# Substitutions in a minibinder against endoribonuclease YbeY

The target is bacterial endoribonuclease YbeY: MIEIRCDEKWENLINKSELQKILTIFLKYLYAGERGISLYIANDAVIQKLNRESRGKDCPTDILSWAYDEDDPEMFEAQMSDAELENSESTGVAGELVLSGERVSQQATENGWDFETELIRLLAHGCAHLAGWNHERSSEEASEMLELETELLKKVGLTNIY

The starting binder is: QSKVKPKLLTPIPEFFTFLREILYRKATKKARKLGKKGKTVYVKGNIENDGKKIPVIAEATLQ

Backbone model:
């Protein structure tokens, strides 16, 4: 299940149906199977509060992520029959993402592309984090994560981002 | 028919809809499996942010 919330200010700049498809592609690649995710496209005030509460930093940031413990089958288990469970892929929830639309807008301008391109770039980055990748532990892992993000973006038709 | 009303003990942002739902289901299921009215059960879901594991705890009591 892909849930997307978006502040009214950004609604005209996105296509939720396309973002759901993109997130599905990213998570299938990262987890070798279907995963759920929650995305909130918010604002600087919201993300600054969350950043202060979770990381002790009283400033806006572009994206925050909270990864869930994997392998809890109840995270994907809906009111399904035994036959439906037999015939469906086992899924879980990868986690929660929140972005600031103001940071996305500013970074899109700085990078020379539209809002939705920058949003998708940050989603690839955030999804890689949810899957356990980290660019801060070593230069080798940072290079591998960047290669992964480049591959994700290619799968949704975005090239020449990195 | 027994009633269960789970509660979060760990505050989480409102938009964490999936985490709240999962923990409430786990807590309710555990309380019903125990089958002891008035006994409180606890469940935990770990989340990770900025390399830190954060336990989120819910409780439930069979009424």

All structures and outcomes here are computed predictions, with no experimental confirmation.

## Round 1: K to T at position 44, N to H at position 49

Problem: What do these two strand substitutions do?

Solution: The modelled interface improves, and both are kept. H49 retains asparagine's hydrogen bonds to target S54 and the S65 backbone, adds one to W66, and gains packing against S54 and L64. T44 only grazes target D72, so histidine's polar ring is the likelier contributor.

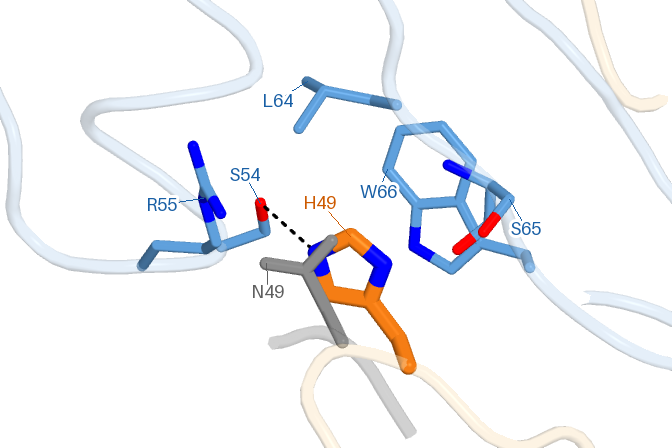
N to H at position 49 beside target S54, L64 and W66, with the old side chain gray, the new orange and target residues blue. Throughout, dashed lines are the polar contacts of just the one model drawn; the discussion ignores those that don't recur across predictions.

## Round 2: F to G at position 15, G to K at 45, E to Y at 48, H to F at 49

Problem: How does the incumbent take one loop and three strand substitutions?

Solution: They are predicted to impair binding severely, leaving no reliable pose, and are dropped. Glycine removes the ring lying against target Y40, L50 and V98, and phenylalanine cannot make H49's side-chain hydrogen bonds. Either could matter.

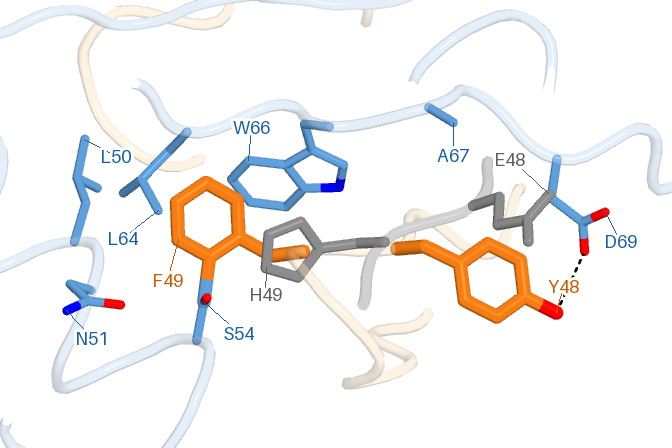
H to F at position 49 and E to Y at 48, near target S54, W66 and A67.

## Round 3: K to A at position 29, L to V at position 34

Problem: What comes of shortening two helix side chains?

Solution: This is expected to hurt badly, so the incumbent stays. Neither residue touched the target steadily, so contacts do not explain why the model cannot place the variant.

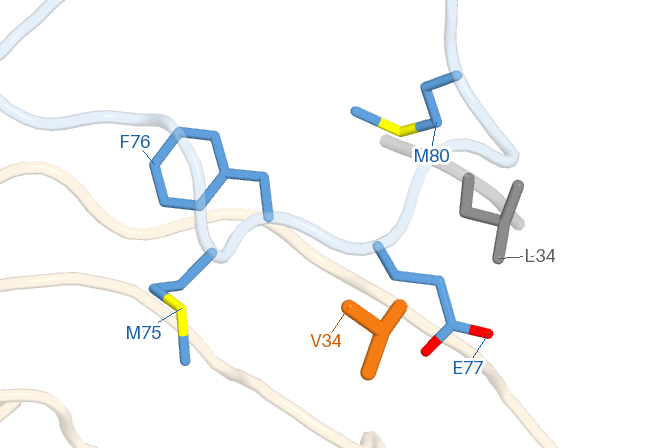
L to V at position 34, overlaid on the earlier pose near target M75 and F76.

## Round 4: F to M at positions 15 and 16

Problem: Can methionine replace both loop rings?

Solution: The modelled interface deteriorates sharply, its pose becomes uncertain, and the pair is discarded. F15 lay against target Y40, L50 and V98, and F16 against W66 and E96. Flexible chains may fill these sites less well than flat rings.

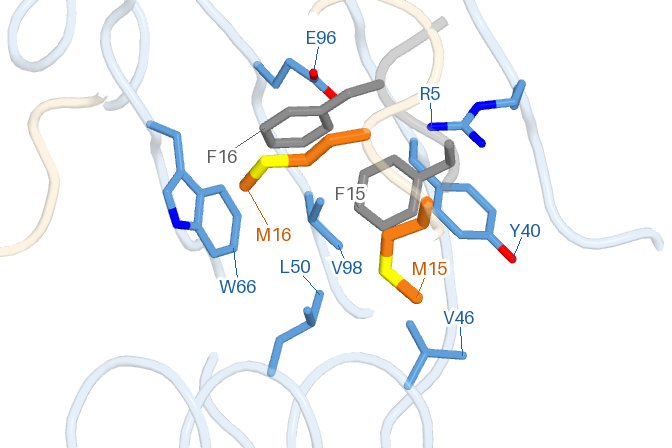
F to M at positions 15 and 16, near target Y40, L50 and W66.

## Round 5: I to L at position 47, H to D at position 49

Problem: How do an isomer and an acid fare on the strand?

Solution: They are expected to hurt and are not kept. L47 still meets target W66 and Y68. D49 gains a salt bridge to target R55 but loses S54, L64 and S65, suggesting that one charge pair does not replace histidine's broader fit.

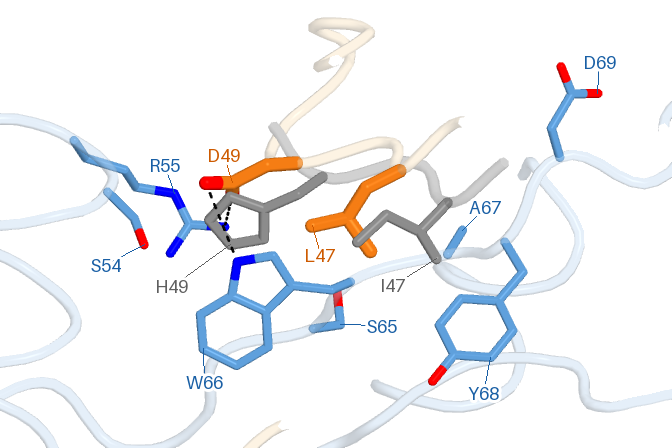
H to D at position 49 and I to L at 47, near target R55, W66 and Y68.

## Round 6: I to L at position 22, V to N at position 41

Problem: What follows from this helix and strand pairing?

Solution: Binding is predicted to weaken, with no dependable pose, and the incumbent stands. I22 only brushed target Y68, and V41 had no stable contact. Asparagine, a poorer strand former, may unsettle the binder's fold.

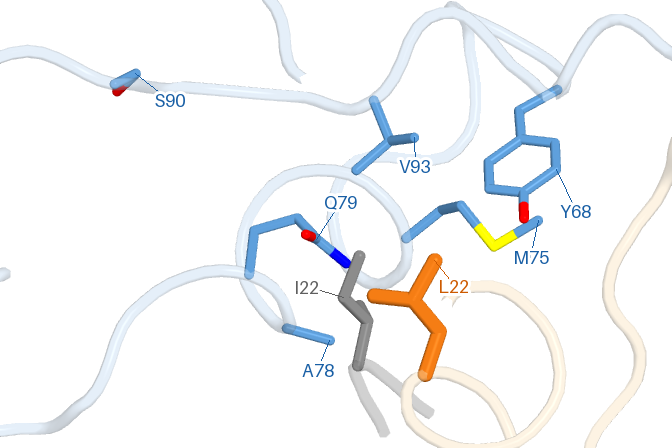
I to L at position 22, near target Y68 and M75.

## Round 7: I to L at position 22, R to K at 25, G to I at 45, N to Q at 46

Problem: How does L22 fare with different partners?

Solution: The set is expected to help, and all four carry forward. L22 packs against target M75 and A78, and I45 gives M75 another nonpolar neighbour. Q46 shifts its backbone hydrogen bond from target D69 to D72, while K25 skims D82. The added packing may explain the gain, though no substitution is isolated.

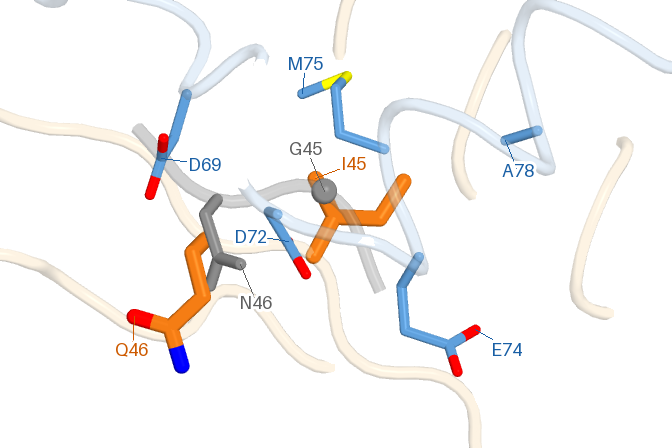
N to Q at position 46 and G to I at 45, near target D69, D72 and M75.

## Round 8: F to H at position 15, F to A at position 18

Problem: What happens with a polar loop ring and a small helix residue?

Solution: The modelled interface deteriorates greatly, and both are rejected. H15 keeps target Y40 and bonds to R5 through the backbone, but loses V46, L50 and V98. A18 abandons target M1, Y68 and V93, and the pose shifts. Lost hydrophobic coverage is the probable cause.

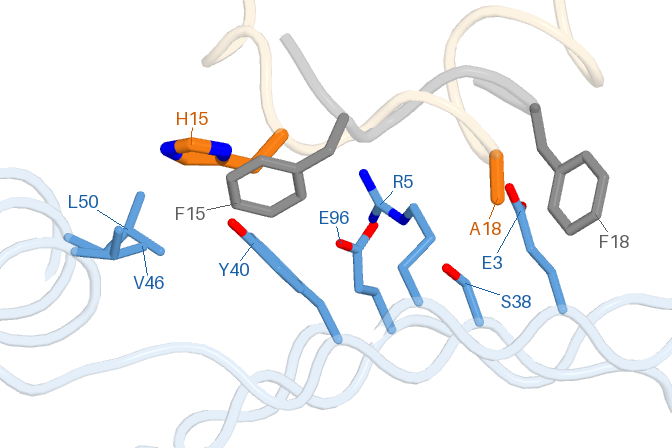
F to H at position 15 and F to A at 18, near target E3, Y40 and L50.

## Round 9: L to E at position 19

Problem: How does an acid suit this helix position?

Solution: It is expected to hurt severely, and leucine stays. L19 packed against target Y68 and made a backbone hydrogen bond to it, whereas the variant has no trustworthy pose. Glutamate probably suits that aromatic surface poorly, especially with target E96 nearby.

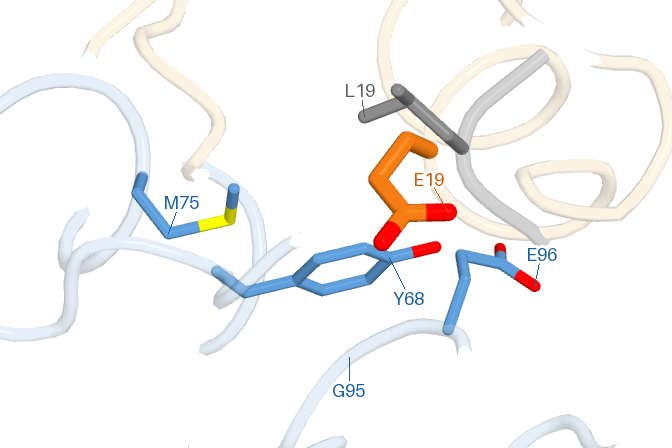
L to E at position 19, overlaid on the earlier pose near target Y68 and E96.

## Round 10: F to L at position 15, L to V at 19, K to R at 29, D to E at 50

Problem: What do four chemically conservative substitutions add up to?

Solution: Predicted binding is greatly impaired, no pose is convincing, and none is kept. Smaller side chains at 15 and 19 may underfill the sites at target Y40 and Y68. Position 50, beside target R55 and E136, remains acidic.

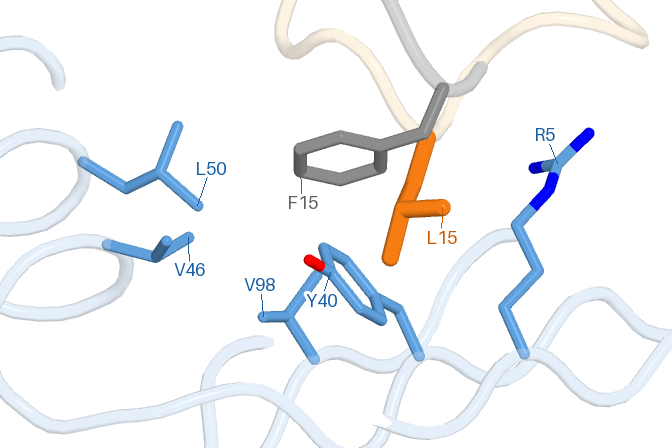
F to L at position 15, overlaid on the earlier pose near target Y40, L50 and V98.

## Round 11: F to D at position 18, Q to R at position 46

Problem: What is the effect of charging a helix and a strand position?

Solution: The modelled interface deteriorates markedly, without a settled pose, so the incumbent remains. Aspartate replaces a ring spanning target M1, E3, S38, Y68 and V93, and may repel E3. R46 replaces a contact with target D72, and its share is unclear.

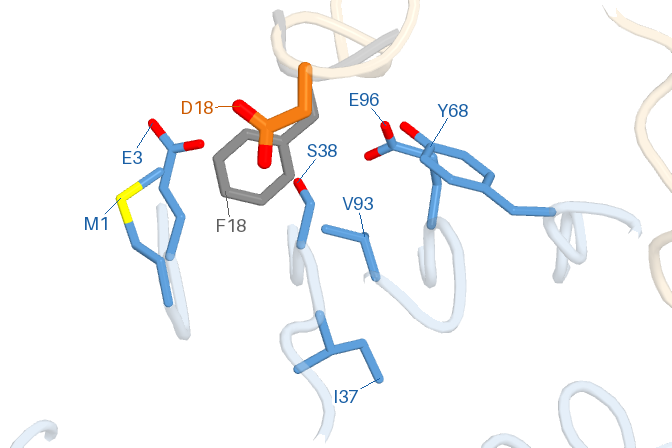
F to D at position 18, overlaid on the earlier pose near target E3, Y68 and V93.

## Round 12: F to Y at position 15, L to N at 19, K to Y at 29, T to H at 44

Problem: How does the binder respond across loop, helix and strand?

Solution: The combination is expected to hurt greatly, gives no credible pose and is dropped. Y15 and N19 bring polar groups to the packing sites at target L50 and Y68, a plausible cost. K29 and T44 had only glancing contacts.

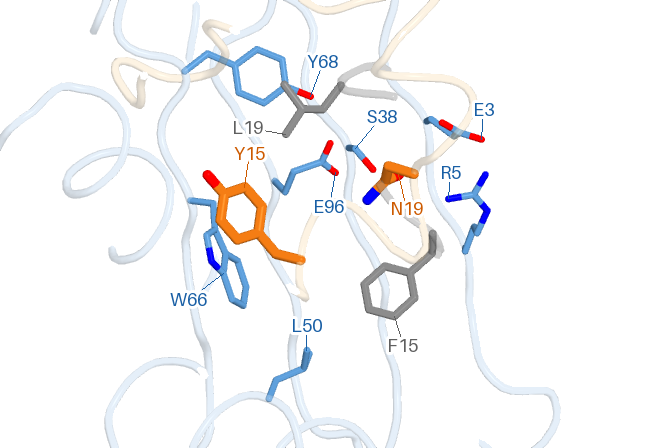
F to Y at position 15 and L to N at 19, overlaid on the earlier pose near target L50 and Y68.

## Round 13: E to K at position 21

Problem: What does reversing a helix charge do?

Solution: It is predicted to improve binding and joins the incumbent. E21 had no lasting contact, while K21 forms a salt bridge with target E3. The pose shifts: binder K26 pairs with target E70, and F15 leaves R5 and V46. Charge complementarity probably contributes.

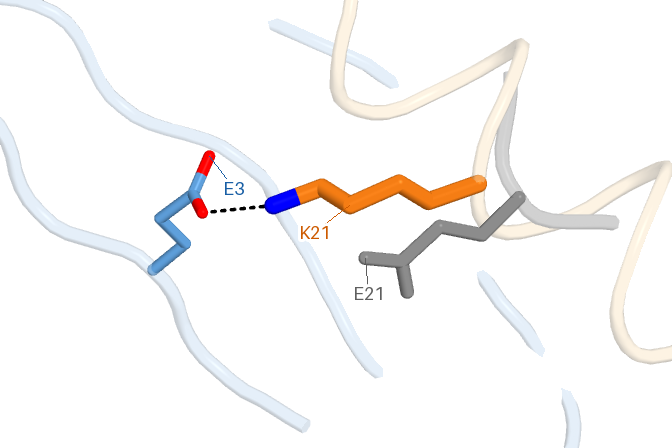
E to K at position 21, beside target E3.

## Round 14: K to Q at position 33, Q to F at position 46

Problem: How do a neutral helix residue and an aromatic strand residue fare?

Solution: The modelled interface deteriorates steeply, and neither is kept. Q33 loses a faint touch on target Q79. F46 keeps the backbone bond to target D69, restored in the incumbent, but no longer packs against it. These small differences hardly explain the drop.

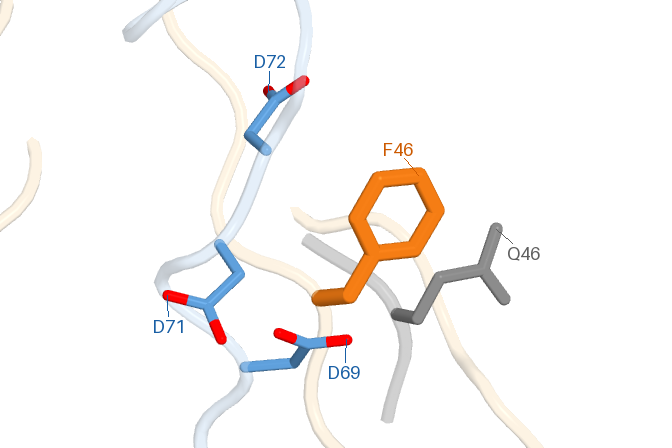
Q to F at position 46, near target D69, D71 and D72.

## Round 15: F to P at position 15

Problem: Can proline's ring stand in within the loop?

Solution: It is expected to hurt greatly, so F15 stays. P15 retains target Y40 and gains a backbone bond to R5 but loses L50 and V98, while binder F18 leaves target Y68. Proline seems too small to span the patch.

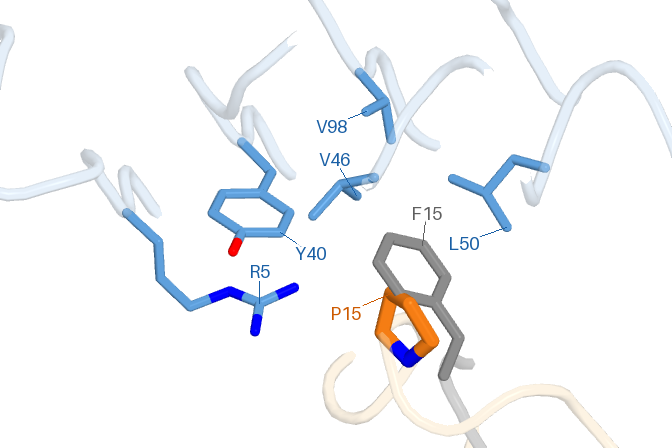
F to P at position 15, near target Y40, L50 and V98.

## Round 16: F to L at position 16

Problem: How does leucine serve at the neighbouring loop position?

Solution: It is predicted to impair binding severely and is discarded. L16 still touches target W66, but binder F15, Q46 and I47 lose packing against target Y40, D69 and W66, respectively. The ring may brace its neighbours.

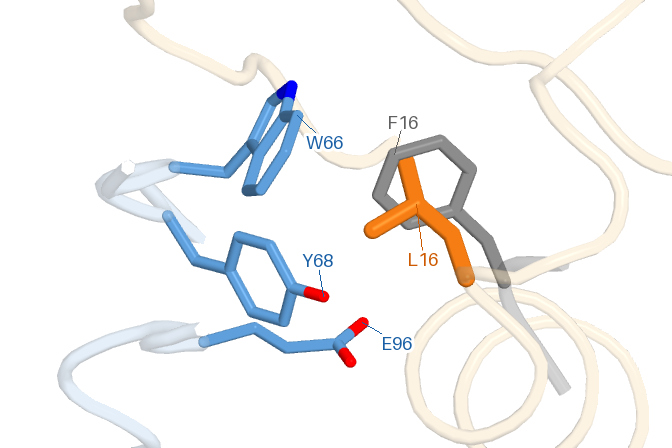
F to L at position 16, near target W66, Y68 and E96.

## Round 17: Q to N at position 46

Problem: Does amide length matter on the strand?

Solution: The modelled interface is essentially unchanged, and Q46 stays. Both residues pack against target D69 and bond to it backbone to backbone, which needs no particular side-chain length.

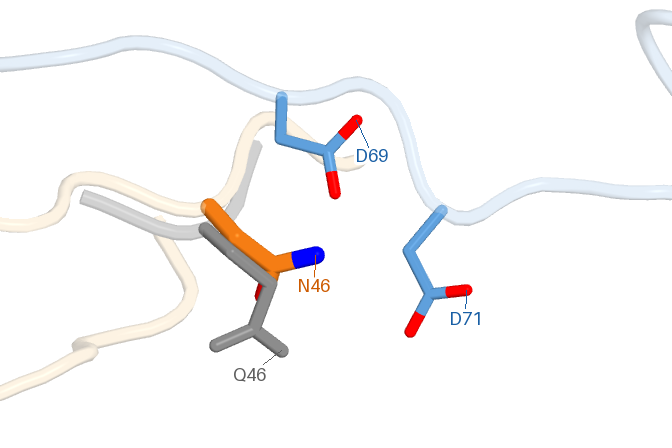
Q to N at position 46, near target D69 and D71.

## Round 18: I to V at position 47

Problem: What does trimming one carbon from this strand residue do?

Solution: The modelled interface improves, and valine is kept. It meets target W66 and Y68 as isoleucine did, while binder L22 loses Y68. Contacts do not explain the gain, though a compact, beta-branched side chain may fit better.

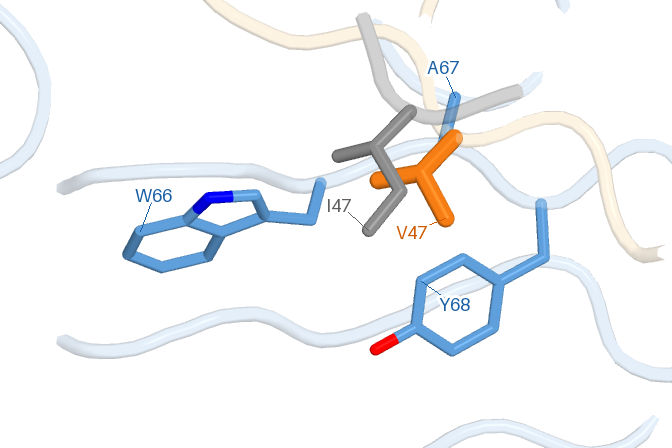
I to V at position 47, near target W66, A67 and Y68.

## The resulting design

The best design overall carries K21, L22, K25, T44, I45, Q46, V47 and H49. It is predicted to bind far better than the start, with a confidently modelled interface.

Its sequence is: QSKVKPKLLTPIPEFFTFLRKLLYKKATKKARKLGKKGKTVYVTIQVEHDGKKIPVIAEATLQ

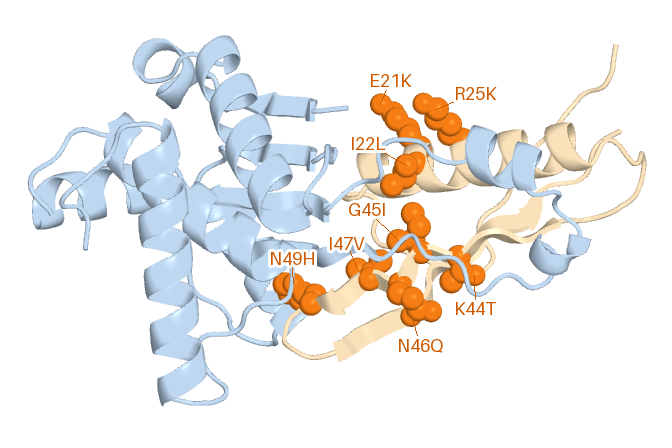
The final complex, target pale blue and binder pale orange, with side chains that differ from the start as orange spheres.

## What YbeY wants from a binder

The predictions favor hydrophobic coverage: binder F15 on target Y40, L50 and V98, F16 on W66, F18 across M1, Y68 and V93, and L19 on Y68.

They also favor a strand whose positions 46 and 48 pair with the backbone of target D69 and A67. Either amide serves at 46, valine at 47 sits against target W66 and Y68, and histidine at 49 combines packing with hydrogen bonds to S54, S65 and W66.

Binder K26 complements target E70. Lysine is also preferred at 21, although its bridge to target E3 is not among the final design's contacts.

The predictions argue against shrinking the rings at 15 and 16 or placing an acid at 19. With less certainty, since those substitutions came in combinations, they also discourage replacing F18 or H49.